Side-chain swaps in an antibody against a YgaP-like membrane protein

The target is an inner membrane protein with a YgaP-like transmembrane domain, from Bacillota: MADLPATNKRVKKHTKEEINLEVKEQIQQNVDYYKNKSPEEISGRLEELDQEWDTERVLEANAASLVIAGSILGATVSRKWNILPGIVGGFLLQHALQGWCPPLSVIRRAGVRTEAEIQEEKNALKELRGDFH

The starting binder is an antibody Fv with heavy and light chains: VH: EVQLVESGGGLVQPGGSLRLSCAASGFDDDGTLAHWVRQAPGKGLEWVASIWVDSGYSSYADSVKGRFTISADTSKNTAYLQMNSLRAEDTAVYYCARTEYKKRGGYYRFNRGLDYWGQGTLVTVSS VL: DIQMTQSPSSLSASVGDRVTITCRASQSVANNLAWYQQKPGKAPKLLIYSGSNLYSGVPSRFSGSRSGTDFTLTISSLQPEDFATYYCQQTLNRRWTFGQGTKVEIK

This is the structural model for those sequences.
Amino acid sequence: MADLPATNKRVKKHTKEEINLEVKEQIQQNVDYYKNKSPEEISGRLEELDQEWDTERVLEANAASLVIAGSILGATVSRKWNILPGIVGGFLLQHALQGWCPPLSVIRRAGVRTEAEIQEEKNALKELRGDFH
Amino acid sequence: EVQLVESGGGLVQPGGSLRLSCAASGFDDDGTLAHWVRQAPGKGLEWVASIWVDSGYSSYADSVKGRFTISADTSKNTAYLQMNSLRAEDTAVYYCARTEYKKRGGYYRFNRGLDYWGQGTLVTVSS
Amino acid sequence: DIQMTQSPSSLSASVGDRVTITCRASQSVANNLAWYQQKPGKAPKLLIYSGSNLYSGVPSRFSGSRSGTDFTLTISSLQPEDFATYYCQQTLNRRWTFGQGTKVEIK
Repeated sequence: MADLPATNKRVKKHTKEEINLEVKEQIQQNVDYYKNKSPEEISGRLEELDQEWDTERVLEANAASLVIAGSILGATVSRKWNILPGIVGGFLLQHALQGWCPPLSVIRRAGVRTEAEIQEEKNALKELRGDFH
Repeated sequence: EVQLVESGGGLVQPGGSLRLSCAASGFDDDGTLAHWVRQAPGKGLEWVASIWVDSGYSSYADSVKGRFTISADTSKNTAYLQMNSLRAEDTAVYYCARTEYKKRGGYYRFNRGLDYWGQGTLVTVSS
Repeated sequence: DIQMTQSPSSLSASVGDRVTITCRASQSVANNLAWYQQKPGKAPKLLIYSGSNLYSGVPSRFSGSRSGTDFTLTISSLQPEDFATYYCQQTLNRRWTFGQGTKVEIK
């Protein structure tokens, strides 16, 4: 089957654009809130951002948990449960090769930011604190 | 209970000044936007200005920028709108409103739009 | 700025009718839209936020939906207390903009 052409790509692209738009506006609102805050308060926010899980970490943690659970169930309840680690492995391989997989869309819609997006807020806050002057 | 009460409206001549107050009770100051929204007689709603109550960072509609100043006093739980160089087109009922903006982790989690409104105060700009 | 266009400007309906009000954004706001009800002489009240989420205390006959940049407020069975003017508002960015309003009159 030939790849779904412009229509499928356009729907997929439109959805991504909306998530990116919401994150962009959220970053700006967060930065605006800190424009009048002290450097100490900004540093506190930067520490919060250091702890924020990006999409890669969330994907990896969930995938690992499912592999462990599926392997245990495959060993203790039914060998049919070994299909779960196989499917998870397939999604991880797709992600490694293409930079995307179906579970990532769910993670993004849940509000999880990419490392680049988290770094964008961090850099804006560091600029407010005066780190680049 | 959450309550917003405006005051300070009245009749003023063009070019004059007026200061509106919005006293709030029952709000947590952290992560709250205070707003002024106006409605000319028989017309729709128009956003005027907003301020982060805790930080003081503010924004304005183009129609009032340079003439109006929004401020907040967290010790009194009150937001203000200082209106200078008033014009006839500024005649309206001015509502104050609040939006809770909760920061959680790396992204904004906003539950509601303008969920709290005051009763409004009439400002009439006329010779 | 993001322009919000409501239609119709006014409508008349009978108690029990299904009423639909549309709000179109000039650009994507994703699901960041709120609906308000304003009765004469009173401040607006929030009905719907984030496009489709019902605000606390609002009757379940109110619902919101979205198709692209078009948002719809639906009153499934109009009641006498629903006579009011309804406004949409984009909540995506800090340049908050309202639609021009839709007046609902009960026959």

The site is largely helical and polar, running from target Glu18, Glu22 and Glu25 through Gln29, Asp32 and Tyr33 to a loop carrying Asn36 and Lys37. The light chain starts on the glutamates, heavy CDR2 around target Tyr33, and heavy CDR3 against target Arg113. Binder residues are always marked heavy or light, and numbering is sequential along each chain. All structures and binding outcomes here come from computation, not experiment.

1. Say we engineer heavy tyrosine 57 to glutamate, heavy tyrosine 107 to tryptophan, light asparagine 32 to threonine and light arginine 94 to tyrosine into the starting binder. Gain, loss, or no real change in predicted binding? Result: A large loss. The mutant has no reliable pose. Light Arg94 can no longer form its salt bridge with target Asp32, and heavy Glu57 would bring a like charge toward that aspartate, so electrostatics may contribute.

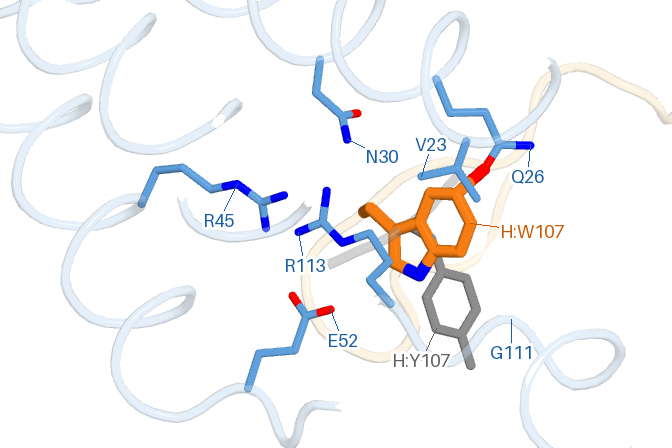
Heavy tyrosine 107 to tryptophan, with the old side chain gray, the new one orange, and target residues including Arg45 and Arg113 blue. Here and below, any dashes link polar atoms that lie close in one sampled model; the text goes by what most predictions agree on, which may be fewer bonds.

2. Does the mutant with heavy tryptophan 52 to tyrosine, serine 55 to aspartate, glycine 106 to glutamine and tyrosine 107 to aspartate lose predicted affinity? Result: Yes, a great deal. In the running best, still the start, heavy Trp52 and Ser55 lie against target Tyr33, and the serine hydrogen-bonds to its backbone. Disturbing that fit is a plausible cost, but the new contacts are too uncertain to read.

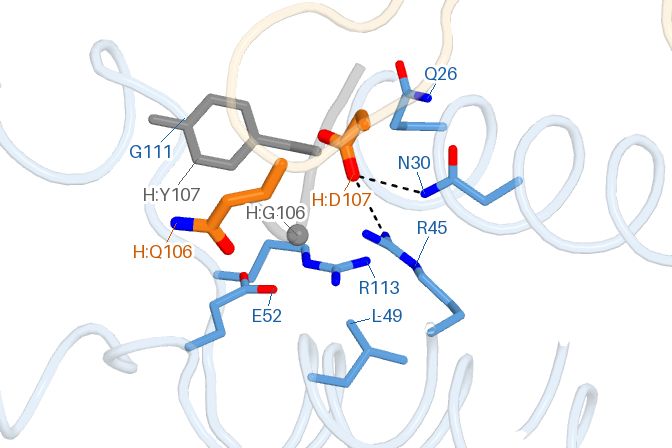
Heavy tyrosine 107 to aspartate and glycine 106 to glutamine, with target Arg45, Glu52 and Arg113.

3. Is the mutant with heavy tyrosine 107 to arginine and light arginine 94 to phenylalanine predicted to be the better binder? Result: No, it is predicted far worse. No dependable pose emerges. Phenylalanine cannot replace the salt bridge to target Asp32, and heavy Arg107 would add positive charge near target Arg113. Either swap could be responsible.

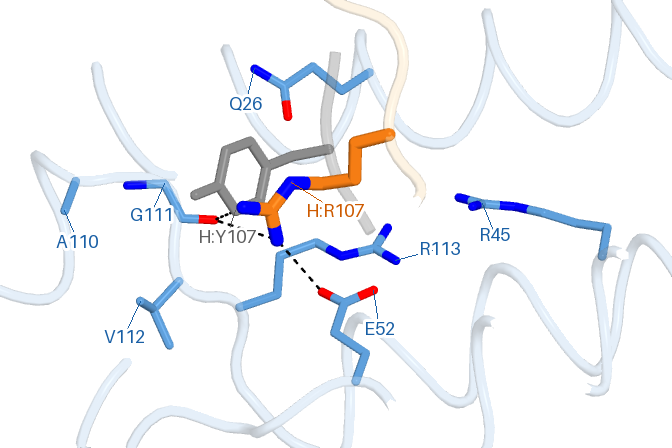
Heavy tyrosine 107 to arginine, with target Gln26, Arg45 and Arg113.

4. If heavy glycine 56 to serine, tyrosine 107 to arginine and phenylalanine 110 to valine were the only differences from the running best, would predicted binding remain the same? Result: No, it would decrease. Heavy residue 107 trades contact with target Arg113 for Gly111. Before and after, heavy residue 56 only grazes target Asn36 and heavy residue 110 has no lasting partner, so the contacts explain little.

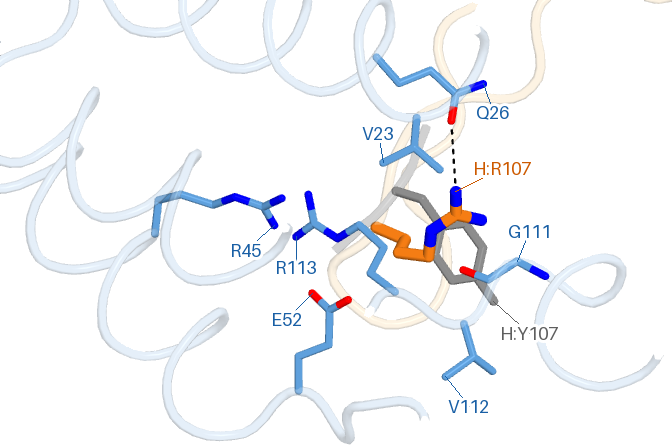
Heavy tyrosine 107 to arginine, with target Arg45, Gly111 and Arg113.

5. Briefly: heavy serine 55 to isoleucine, heavy glycine 56 to phenylalanine, heavy glycine 105 to tyrosine, light alanine 30 to valine, and predicted binding? Result: Severely impaired. The mutant cannot be placed with confidence. Isoleucine lacks the hydroxyl that heavy Ser55 offers the backbone of target Tyr33, and rings in place of glycines may crowd or reshape the loops.

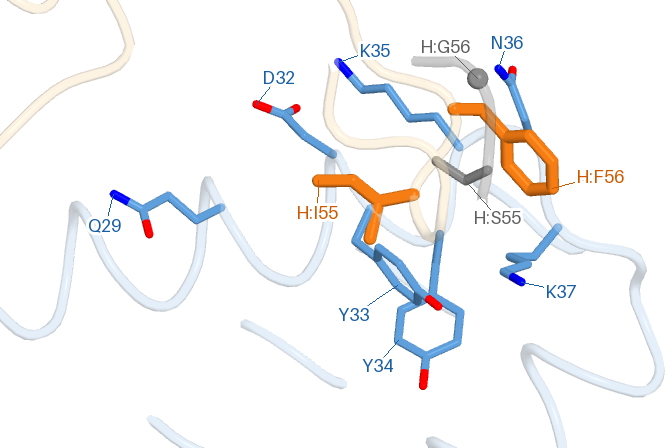
Heavy serine 55 to isoleucine and glycine 56 to phenylalanine, overlaid on the earlier pose with target Tyr33, Asn36 and Lys37.

6. Compared with the running best, does the version with heavy tryptophan 52 to phenylalanine, heavy glycine 56 to serine, heavy tyrosine 108 to isoleucine and light alanine 30 to valine have improved predicted binding? Result: Yes, it improves. Heavy Ile108 rests against target Asn30, whereas tyrosine only skims Gln26 and Gln29, and heavy Ser56 gains a backbone hydrogen bond to target Asn36. Heavy Phe52 stays on target Tyr33, and light Val30 on target Glu18 and Glu22. Heavy Tyr101 now meets target Tyr33, and heavy Asp54 adds a backbone hydrogen bond to target Lys37, suggesting closer seating overall. All four swaps carry forward.

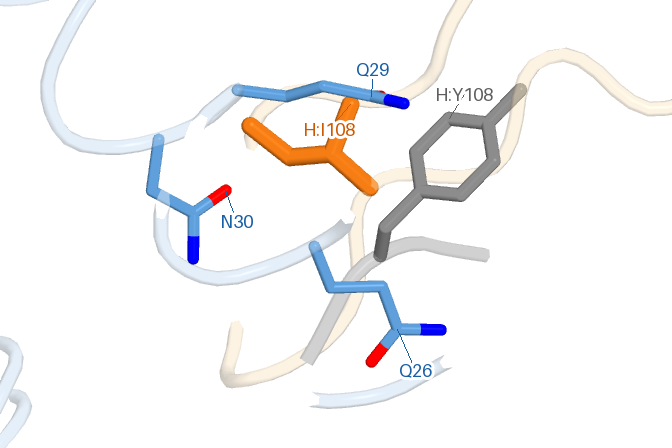
Heavy tyrosine 108 to isoleucine, with target Gln26, Gln29 and Asn30.

7. Say we introduce heavy phenylalanine 110 to valine, light asparagine 32 to histidine and light tyrosine 55 to glutamine. Gain, loss, or no real change in predicted binding? Result: Gain. Light His32 keeps the hydrogen bond to target Glu22 and adds packing against it. Heavy Val110 contacts target Gln29, as phenylalanine does in the running best, while light residue 55 still has no steady contact. Heavy Gly106 gains backbone hydrogen bonds to target Tyr34 and Glu48, perhaps because its loop settles differently. No swap is isolated, and all three join the running best.

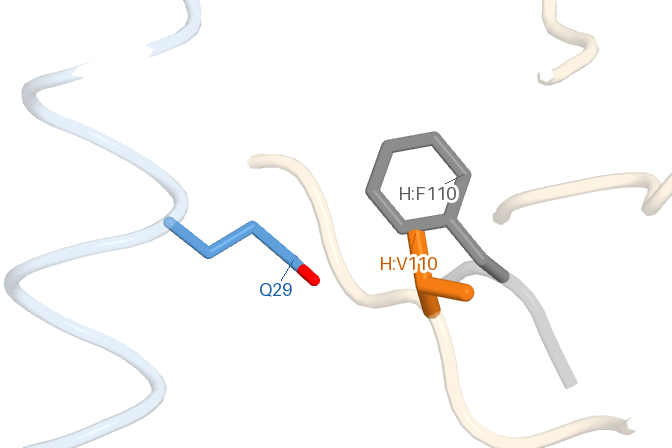
Heavy phenylalanine 110 to valine, with target Gln29.

8. Does the mutant with heavy isoleucine 108 to tyrosine, heavy arginine 109 to tyrosine and light valine 30 to leucine lose predicted affinity? Result: Yes, heavily. Heavy Ile108 touches target Tyr33 and makes backbone hydrogen bonds to Gln26, Gln29 and Asn30, whereas tyrosine merely brushes this helix. The salt bridge from heavy Arg109 to target Glu22 disappears, as do the bonds from heavy Gly106. Light Leu30 still reaches target Glu18 and Leu21, so the bulky heavy-chain rings seem the likelier cause.

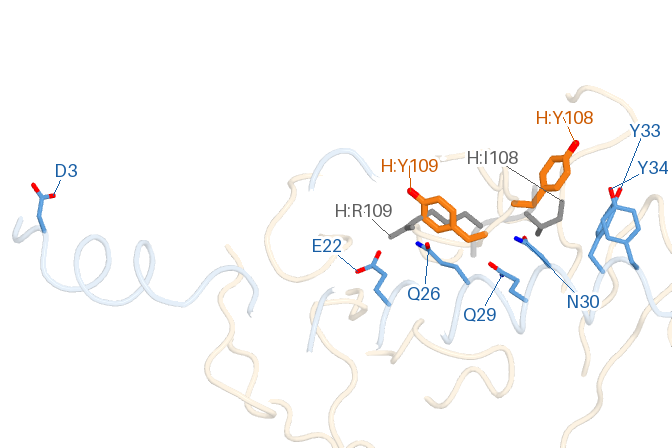
Heavy isoleucine 108 and arginine 109 each to tyrosine, with target Glu22, Gln26, Gln29 and Asn30.

9. Is the mutant with heavy phenylalanine 52 to asparagine and glycine 106 to arginine predicted to be the better binder? Result: No, it is predicted much worse. The pose shifts. Heavy Asn52 scarcely reaches target Tyr33, and heavy Asp54 loses its hold on target Tyr33 and Lys37. Heavy Arg106 exchanges glycine's backbone bonds for contacts with target Arg45, Glu48 and Gln51. These, and a new salt bridge from heavy Lys103 to target Glu48, apparently fail to compensate.

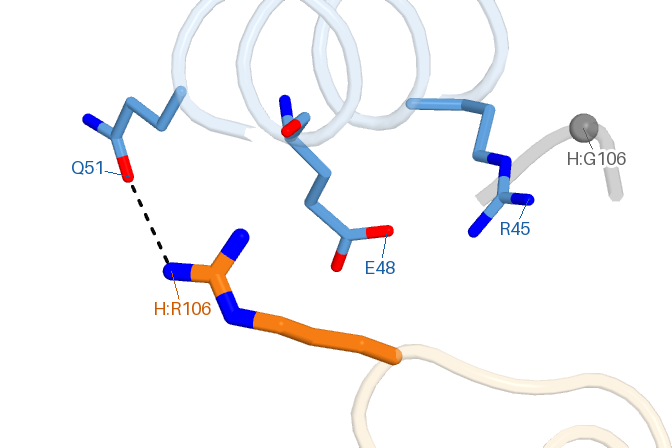
Heavy glycine 106 to arginine, with the old binder overlaid on the new pose beside target Arg45, Glu48 and Gln51.

10. If heavy aspartate 54 to phenylalanine and tyrosine 57 to arginine were the only differences from the running best, would predicted binding remain the same? Result: No, it would fall sharply. There is no trustworthy pose. Phenylalanine cannot reproduce the hydrogen bond from heavy Asp54 to target Tyr33, and arginine may not replace the ring lying against target Asp32 and Lys35.

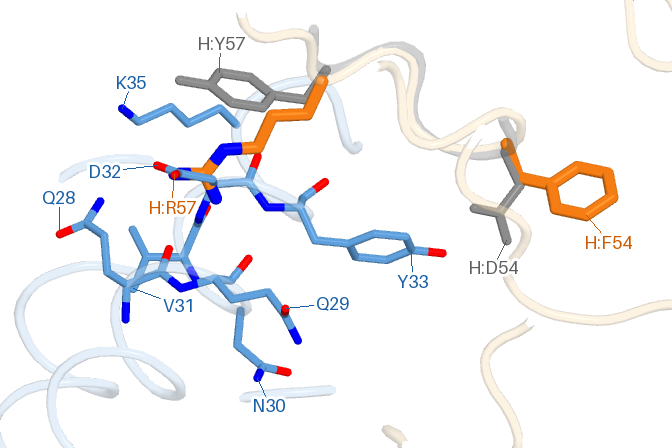
Heavy aspartate 54 to phenylalanine and tyrosine 57 to arginine, overlaid on the earlier pose with target Asp32, Tyr33 and Lys35.

11. Briefly: heavy phenylalanine 52 to asparagine, tyrosine 57 to phenylalanine, glycine 105 to aspartate, and predicted binding? Result: Impaired. Heavy residues 52 and 57 keep their partners, but heavy Ser55 loses its hydrogen bond to target Tyr33 and its contact with Lys37, and heavy Gly106 loses its bond to target Glu48. Repulsion between heavy Asp105 and that glutamate is possible, though they hardly meet.

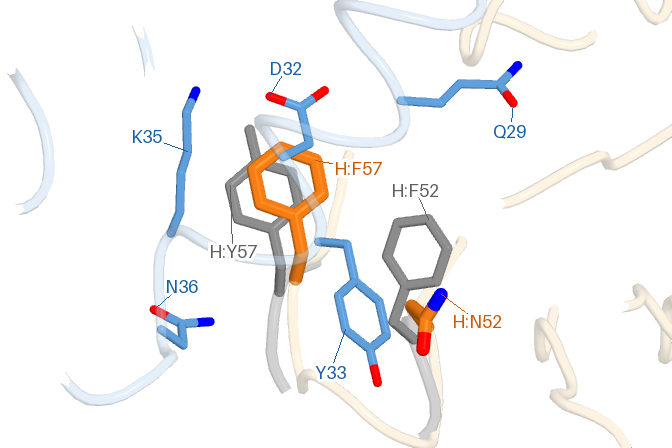
Heavy tyrosine 57 to phenylalanine and phenylalanine 52 to asparagine, with target Asp32, Tyr33 and Lys35.

12. Compared with the running best, does the version with heavy tyrosine 107 to arginine and light threonine 91 to serine have improved predicted binding? Result: Yes, it improves. Where tyrosine leans on target Gln26, Asn30 and Arg45, heavy Arg107 hydrogen-bonds to target Gln26 and stays against Arg45, despite the like charges of target Arg45 and Arg113. Light Ser91 only grazes target Glu25, but light Arg94 gains a salt bridge to it. Both swaps carry forward. Heavy Arg107 also appears in mutants 3 and 4, so any benefit probably depends on its surroundings.

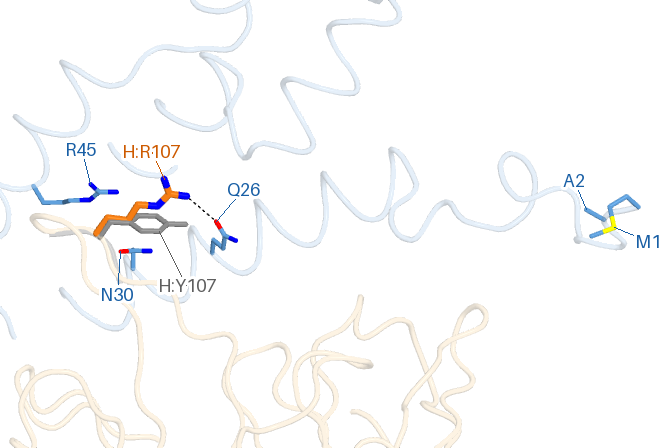
Heavy tyrosine 107 to arginine, with target Gln26, Asn30 and Arg45.

13. Say we engineer heavy arginine 107 to leucine and light histidine 32 to arginine into the binder. Gain, loss, or no real change in predicted binding? Result: Loss. Heavy Leu107 still touches target Arg45 but gives up the bond to Gln26. Light Arg32 forms a salt bridge with target Glu22 and reaches Glu25 and Gln29. It may compete with its neighbours, since light Arg94 loses its bridge to target Glu25 and heavy Val110 its backbone bond to target Gln29.

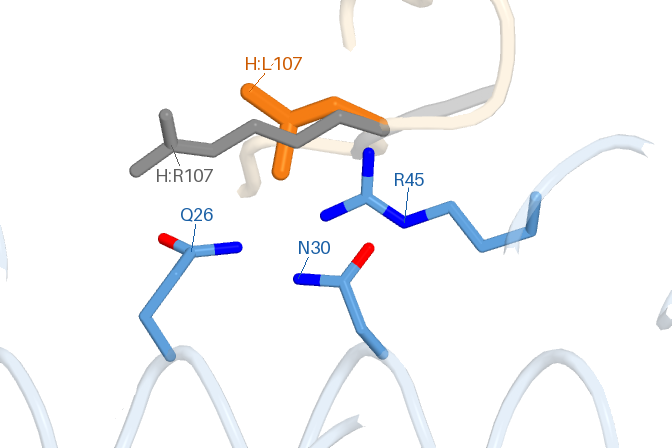
Heavy arginine 107 to leucine, with target Gln26, Asn30 and Arg45.

14. Does the mutant with heavy aspartate 54 to leucine and light leucine 92 to alanine lose predicted affinity? Result: Yes, by a wide margin. Its pose is uncertain. Leucine has no side-chain acceptor for target Tyr33, and alanine offers less surface to target Glu25, so both swaps may cost something.

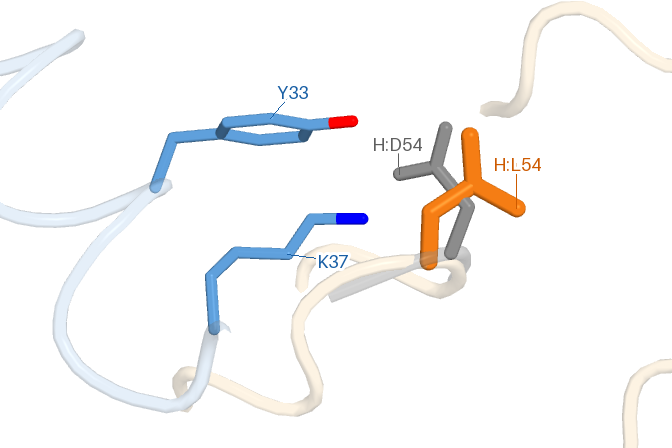
Heavy aspartate 54 to leucine, overlaid on the earlier pose with target Tyr33 and Lys37.

The overall best is mutant 12, predicted to bind far better than the start, with a moderately confident interface: VH: EVQLVESGGGLVQPGGSLRLSCAASGFDDDGTLAHWVRQAPGKGLEWVASIFVDSSYSSYADSVKGRFTISADTSKNTAYLQMNSLRAEDTAVYYCARTEYKKRGGRIRVNRGLDYWGQGTLVTVSS VL: DIQMTQSPSSLSASVGDRVTITCRASQSVVNHLAWYQQKPGKAPKLLIYSGSNLQSGVPSRFSGSRSGTDFTLTISSLQPEDFATYYCQQSLNRRWTFGQGTKVEIK

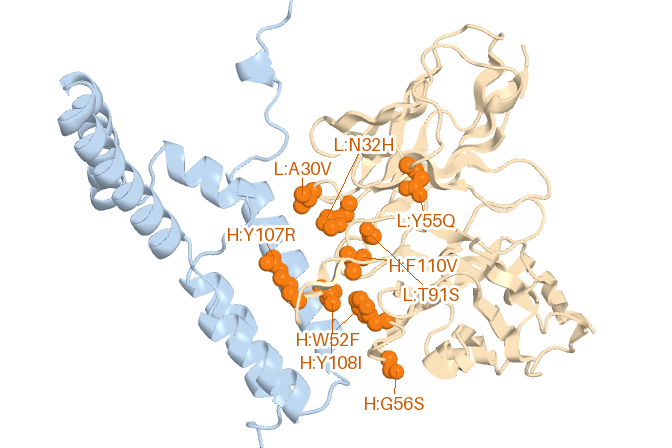
The final complex, with the target pale blue, the binder pale orange, and side chains that differ from the start as orange spheres.

The predictions favor surrounding target Tyr33 with aromatic heavy Phe52 and Tyr101 and small hydrogen-bonding heavy Asp54 and Ser55, while heavy Tyr57 covers target Asp32 and Lys35. In heavy CDR3, they favor glycine at 106 and branched aliphatic residues at 108 and 110, all making backbone hydrogen bonds, with heavy Arg107 reaching target Gln26. The acidic stretch suits light His32 at target Glu22, light Arg66 at target Glu18 and light Arg94 at target Glu25 and Asp32, supported by nonpolar light Val30 and Leu92.

They disfavor combinations that put hydrophobic residues at heavy 54, aromatics at light 94, asparagine at heavy 52, or larger residues at heavy 55, 105 or 106. No swap is tested alone, and context matters: every swap in mutant 4, a predicted loss, ends up in the best design.